Engineer: This site on the Knr4/Smi1-like domain-containing protein mixes aromatic and aliphatic side chains with glutamates, spread over helices and loops. A binder has to cover the greasy surface without stranding the polar groups beside it.

The target sequence is: MNRELYNRINIFFSKEENQIFRGNPVSDEEIDKAQKELHVKFIQDYIDFLKNFGGSYVGVPIYGFNNSEMLSSQTVVDITNEFRENYKQDNRCPIIQESYVISITGSGDPVMVIPSGEILIFYHDSDSQEIYSQSFSELIEKNL

The starting minibinder, 63 residues long, is: MTDEEKIEVLIHRVRRARKYLRDSPGSPPSGREFLRDAIQSSMDELMAIMGGAALGVIEELEQ

Structure prediction before any mutation:
């Protein structure tokens, strides 16, 4: 994660009004276990985010582990497995089977990190998809 | 997590989110909207677990 984005996130959470959105740091052990369970490698920017902030709302909900109380208790493993299972039956969004879901829109659309490290959204109403952001850092920067 | 533990988590979440909305009226609209959605989803989950028994709890939480 670049230094400037990290500083912006810390400034956001330094405000008393934003403490409610902050999760708790995630251990390397939890991250390693999640990667094995999902059969993926997490990109470094997401790992850095989890190790410093856990699952947090930063203008966009980012699910992980040790999530803020205001995010659901569902981990990135729980959310990813749920979408993989539901979409597999109808062969919807095949790339999700190799991806991990880090956010969900208000409409229920999964936002995932695909193997290239890009952020993809799948629009469940139309079964269309697009690159939502070029990177995890860009996703946060444009929503923070 | 037992149903009883889930109920306690949900009640606490609603109370904290409502306290924030009350105590921080000038907070950014997007964060406030996120918390209102969290409150609504938590109340829906309480109803799913408790059924009719949730009505008294929900009324108390909405005050």
């Amino acid at each position: 994660m670049n230094r400037e984005l990290y500083n912006r996130i810390n400034i956001f959470f330094s405000k008393e009004e934003n403490q409610i959105f902050r999760g708790n740091p995630v251990s390397d052990e939890e991250i390693d276990k999640a990667q094995k369970e999902l059969h993926v490698k997490f990109i470094q920017d997401y790992i850095d985010f989890l190790k410093n902030f856990g699952g947090s709302y930063v203008g966009v909900p980012i699910y992980g582990f040790n999530n803020s109380e205001m995010l659901s208790s569902q981990t990135v493993v729980d959310i990813t497995n749920e979408f993989r299972e539901n979409y597999k039956q109808d062969n919807r969004c095949p790339i999700i089977q190799e991806s991990y879901v880090i956010s969900i829109t208000g409409s229920g659309d999964p936002v995932m990190v695909i193997p290239s490290g890009e952020i993809l959204i799948f629009y469940h109403d139309s079964d269309s998809q697009e690159i939502y952001s070029q990177s995890f850092s860009e996703l946060i920067e444009k929503n923070l | 997590m037992t149903d009883e533990e889930k109920i306690e988590v949900l009640i606490h979440r609603v109370r904290r989110a409502r306290k924030y909305l009350r105590d921080s009226p000038g907070s950014p609209p997007s964060g406030r909207e996120f918390l209102r959605d969290a409150i609504q989803s938590s109340m829906d989950e309480l109803m799913a677990i408790m059924g009719g028994a949730a009505l008294g709890v929900i009324e108390e939480l909405e005050q």

How does it sit on the target?

Analyst: Every structure here, like every gain or loss, is a computed estimate rather than a measurement. From the binder's first helix, His12, Arg13 and Arg16 gather around target Glu69, while Tyr20 lies against target Glu17 and Ile20. From its second helix, Phe34 and Leu35 meet a hydrophobic patch that includes target Phe21 and Met70.

Engineer: What does Ser24Gln do, in the binder's loop?

Analyst: It gives a predicted gain and is carried forward. Serine has no lasting contact with the target, whereas glutamine just reaches target Glu16 and Glu17. Its extra length may help at this polar edge, though such faint contact is a thin explanation.

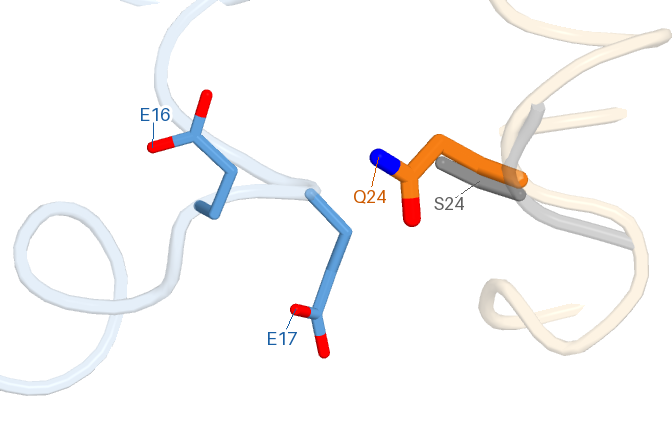
Ser24Gln is shown with target Glu16 and Glu17, the old side chain in gray, the new one in orange and the target residues in blue. These views use one predicted model apiece and draw its polar contacts as dashes; the text follows the consensus of the predictions, so the two can differ.

Engineer: With Gln24 in place, what about Arg16Lys in the first helix?

Analyst: The modelled interface improves, making this the best design so far. Lysine, like arginine, forms a salt bridge with target Glu69 and rests against target Ile20 and Met70. Nearby, binder Arg13 gains packing against Glu69. Perhaps the slimmer charged tip leaves its neighbour more room, but the contacts at position 16 itself do not explain the difference.

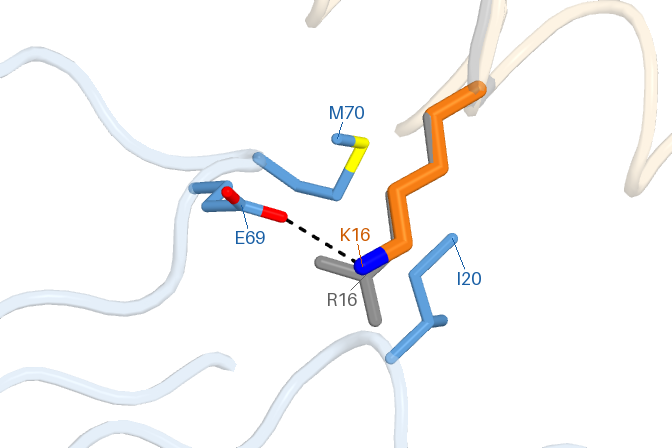
Arg16Lys is shown with target Ile20, Glu69 and Met70.

Engineer: How does Ser27Asn fare, back in the loop?

Analyst: It brings a predicted loss, so Ser27 stays. Serine grazes target Glu17, and asparagine grazes both Glu17 and Phe21 without settling against either. Meanwhile binder Arg13 loses its packing on target Glu69. The bulkier amide may nudge the binder while offering little in return.

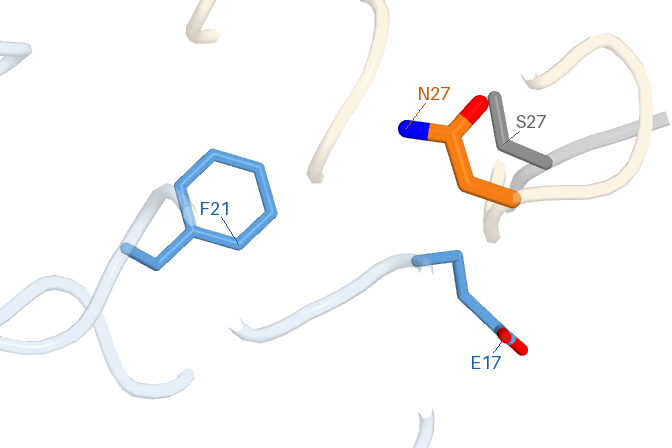
Ser27Asn appears beside target Glu17 and Phe21.

Engineer: And Lys16Leu, in the first helix?

Analyst: The modelled interface deteriorates sharply against the best design so far. Leucine keeps the hydrophobic contacts with target Ile20 and Met70, but it cannot form the salt bridge to Glu69. Binder Arg13 also stops packing on that glutamate, while binder Ser27 settles against target Glu17. Because the greasy contacts survive, the missing positive charge is the likely cause.

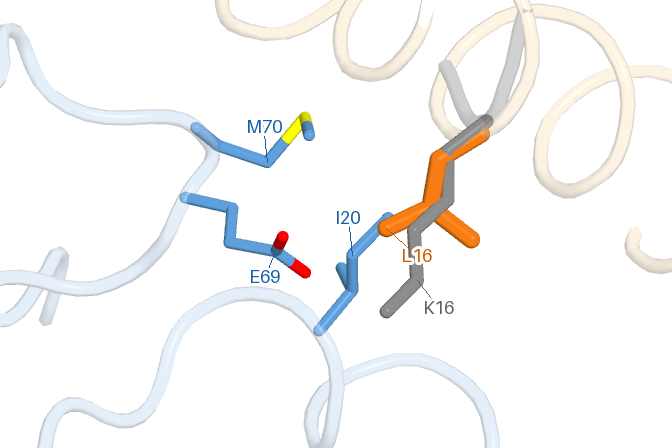
Lys16Leu is drawn among target Ile20, Glu69 and Met70.

Engineer: Moving to the second helix, what happens with Phe34Glu?

Analyst: There is a large predicted loss. Phenylalanine nestles among target Phe21, Tyr57, Pro61, Met70 and Leu71. With glutamate, the binder cannot be placed reliably, so there are no new contacts to describe. A carboxylate is costly to strip of water, and this largely nonpolar pocket probably offers nothing to repay that cost.

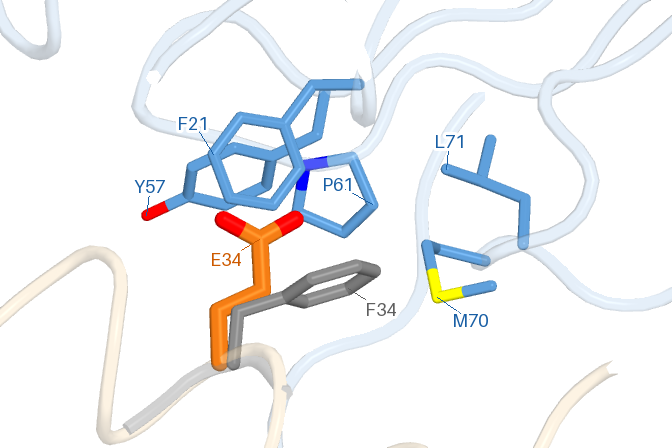
Phe34Glu, laid onto the earlier design's pose, is shown with target Phe21, Tyr57, Pro61, Met70 and Leu71.

Engineer: What about Phe34Tyr at the same position?

Analyst: That replacement is a predicted loss, though a less severe one. Tyrosine still lies against target Tyr57, Pro61, Met70 and Leu71, and it adds a hydrogen bond to the Met70 backbone. However, it gives up the contact with target Phe21. Accommodating the hydroxyl may shift the ring, and the new hydrogen bond apparently does not make up for the lost packing.

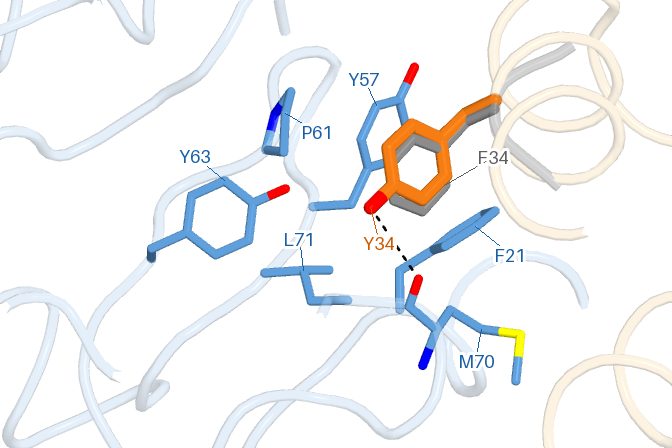
Phe34Tyr is shown with target Phe21, Tyr57, Pro61, Tyr63, Met70 and Leu71.

Engineer: How does Phe34Met compare with the best design so far?

Analyst: The modelled interface deteriorates greatly, and Phe34 is kept. Methionine reaches target Phe21, Tyr57, Met70 and Leu71 but misses Pro61. Hydrogen bonds also disappear between binder Arg13 and the target Leu71 backbone, and between the binder Ser30 backbone and target Tyr57, although binder Gln24 gains packing on target Glu17. Hydrophobicity alone seems insufficient, as a thin, flexible chain probably fills this pocket less well than a flat ring.

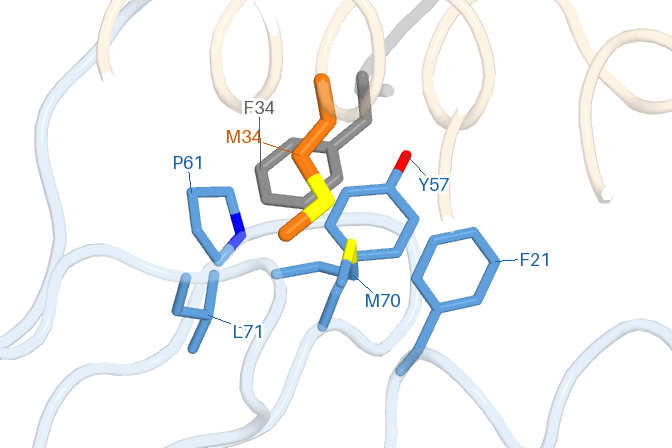
Phe34Met appears with target Phe21, Tyr57, Pro61, Met70 and Leu71.

Engineer: One residue along that helix, what does Leu35Phe do?

Analyst: It produces a large predicted loss. Leucine sits against target Phe21 and Met70, whereas the phenylalanine design has no dependable placement on the target. The wider, more rigid ring may not fit beside binder Phe34, but without a reliable structure that remains a guess.

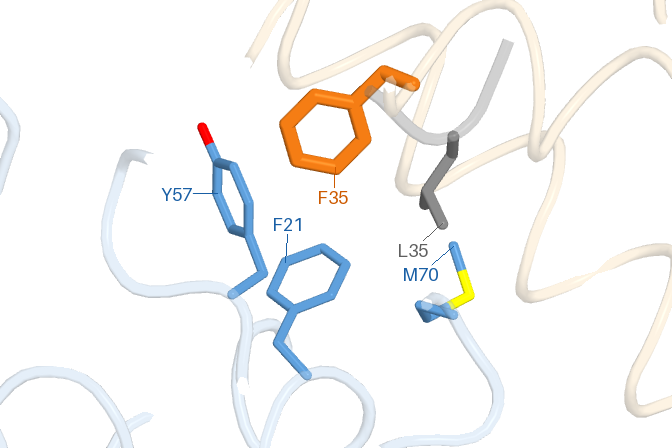
Leu35Phe is drawn with target Phe21, Tyr57 and Met70.

Engineer: And Leu35Gly?

Analyst: Here too the predicted loss is large, so Leu35 stays. Glycine has no side chain to offer target Phe21 and Met70, and the binder's position is again uncertain. Glycine also tends to destabilize helices. Taken with the phenylalanine result, this suggests that the position suits a medium-sized hydrophobic residue that is comfortable in a helix.

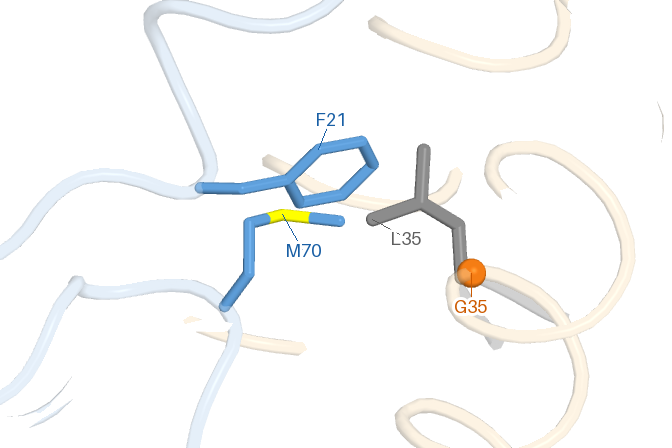
Leu35Gly is shown beside target Phe21 and Met70.

Engineer: Returning to the first helix, what comes of His12Glu?

Analyst: The modelled interface deteriorates, and the replacement is dropped. Histidine hydrogen-bonds to target Glu69, while glutamate finds no stable partner. Binder Lys16 gains packing on Glu69 but loses it on target Ile20 and Met70. The lost hydrogen bond, together with repulsion between neighbouring carboxylates, plausibly accounts for the result.

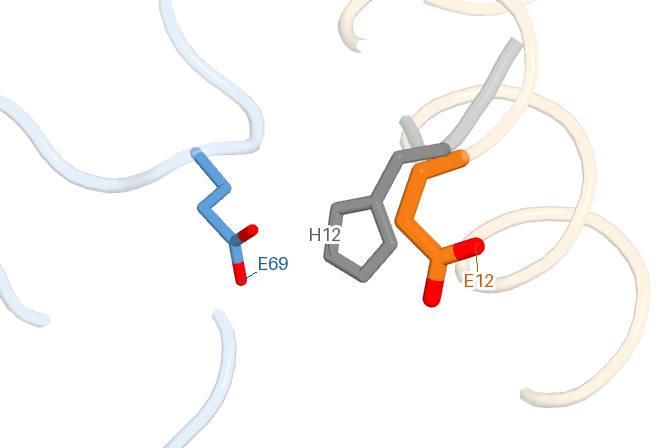
His12Glu is shown with target Glu69.

Engineer: How does Lys16Met do, a turn further along?

Analyst: A large predicted loss follows, leaving Lys16 in place. Methionine has no salt bridge to target Glu69, loses the contact with Ile20 and only brushes Met70. Binder Tyr20 and Gln24 gain packing on target Phe21 and Glu17 respectively, which does not compensate. Both uncharged replacements at position 16 fare badly, strengthening the inference that the charge pair matters.

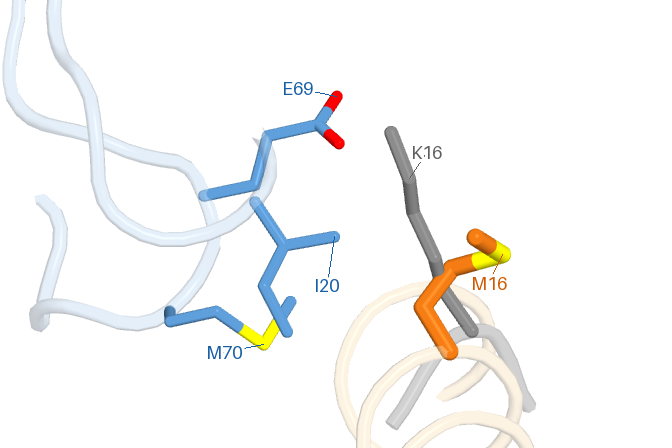
Lys16Met appears with target Ile20, Glu69 and Met70.

Engineer: What about Arg13Ile, on the same helix?

Analyst: The modelled interface deteriorates severely. In the best design so far, arginine hydrogen-bonds to the backbone of target Glu69 and Leu71 and lies against Glu69 and Met70. The isoleucine design yields no trustworthy arrangement of the complex. A short, branched hydrocarbon cannot donate those hydrogen bonds, so the binder probably loses an anchor on this target loop.

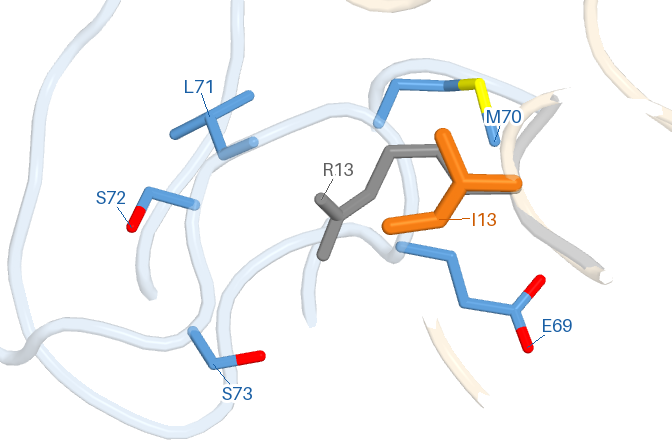
Arg13Ile, laid onto the earlier design's pose, is shown with target Glu69, Met70, Leu71, Ser72 and Ser73.

Engineer: What happens with Gly31Arg, in the second helix?

Analyst: It is a predicted gain, and Arg31 joins Gln24 and Lys16 in the best design so far. Glycine only skims target Phe21 and Tyr57. Arginine packs against both, reaches target Phe12, and hydrogen-bonds to Tyr57 through its own backbone, while the equivalent bond from binder Ser30 disappears. Its long chain and flat guanidinium group suit aromatic surfaces, and replacing glycine may also steady the helix.

The surroundings adjust as well. Binder Tyr20 trades its hydrogen bond to the target Glu17 backbone for one to target Asn18 and gains packing on Phe21. Binder Gln24 settles against Glu17, and binder Lys16 loses contact with target Met70. The benefit may therefore be spread over several positions.

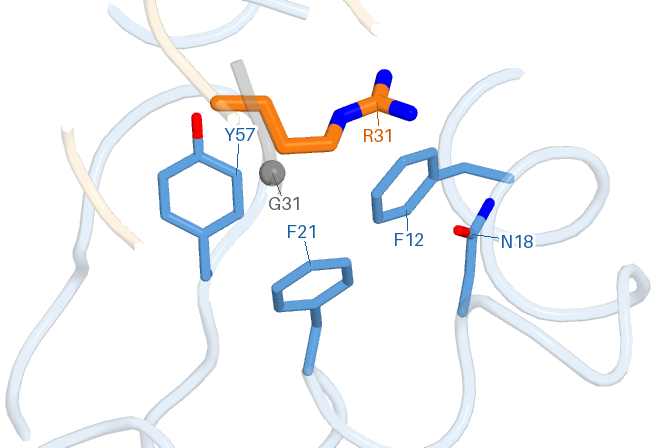
Gly31Arg is drawn with target Phe12, Asn18, Phe21 and Tyr57.

Engineer: And Met43Tyr, further along that helix?

Analyst: The modelled interface improves, so Tyr43 is carried forward. Neither methionine nor tyrosine makes a persistent contact with the target, so the contacts do not explain this result. An effect on the binder's own fold is possible.

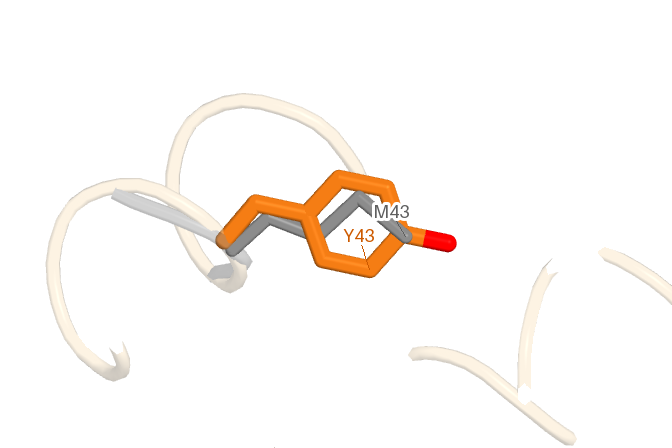
Met43Tyr is shown with no target residue close enough to be drawn.

Engineer: On that design, what does Phe34Asn do?

Analyst: It causes a large predicted loss. Phenylalanine still packs among target Phe21, Tyr57, Pro61, Met70 and Leu71, whereas asparagine leaves the binder without a credible position. A small polar amide presumably leaves the pocket underfilled. Since asparagine is neutral, this position's intolerance seems to extend beyond charge to size and polarity.

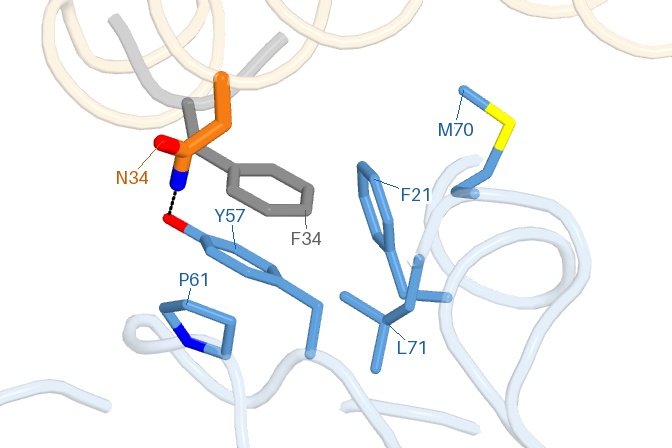
Phe34Asn is shown among target Phe21, Tyr57, Pro61, Met70 and Leu71.

Engineer: How does Arg13His fare, in the first helix?

Analyst: The modelled interface deteriorates steeply, and Arg13 is retained. In the best design so far, arginine rests on target Met70 and hydrogen-bonds to the Glu69 backbone. Histidine packs against both residues but lacks that bond. Together with the isoleucine result, this suggests that the position needs a hydrogen-bond donor long enough to reach the target backbone.

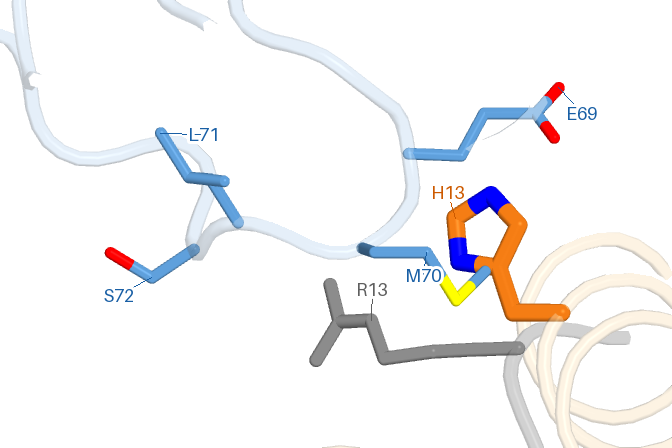
Arg13His appears with target Glu69, Met70, Leu71 and Ser72.

Engineer: Which design comes out best overall?

Analyst: It is Arg16Lys/Ser24Gln/Gly31Arg/Met43Tyr, which shows a large predicted gain over the start and has a confidently modelled interface.

Its sequence is: MTDEEKIEVLIHRVRKARKYLRDQPGSPPSRREFLRDAIQSSYDELMAIMGGAALGVIEELEQ

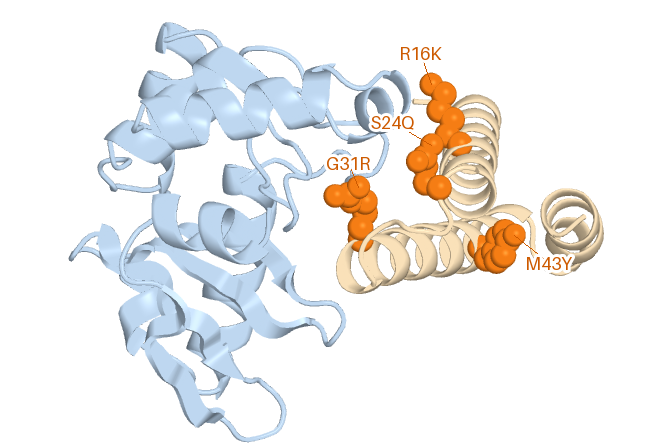
The whole final complex is shown with the target in pale blue, the binder in pale orange and the side chains that differ from the start as orange spheres.

Engineer: So what does this target want from a binder?

Analyst: The predictions favor a closely fitted hydrophobic centre on the binder's second helix. That means phenylalanine at 34, in the pocket of target Phe21, Tyr57, Pro61, Met70 and Leu71, and leucine at 35, against Phe21 and Met70. Arginine at binder position 31 extends the coverage across the target's aromatic residues to Phe12.

On the first helix, they favor hydrogen-bond donors and positive charge around target Glu69: histidine at 12, arginine at 13 to reach the target backbone, and a cation at 16 for the salt bridge, with lysine ahead of arginine. At the edge, binder Tyr20 and Gln24 cover target Glu17, though Tyr20 is never varied. Tyrosine is preferred to methionine at 43 for reasons that remain unclear.

The predictions disfavor an acid at binder position 12, shorter side chains at 13, uncharged ones at 16 and asparagine at 27. They also argue against a bulky ring or glycine at 35, and against polar or flexible substitutes at 34, where even an added hydroxyl is a predicted loss.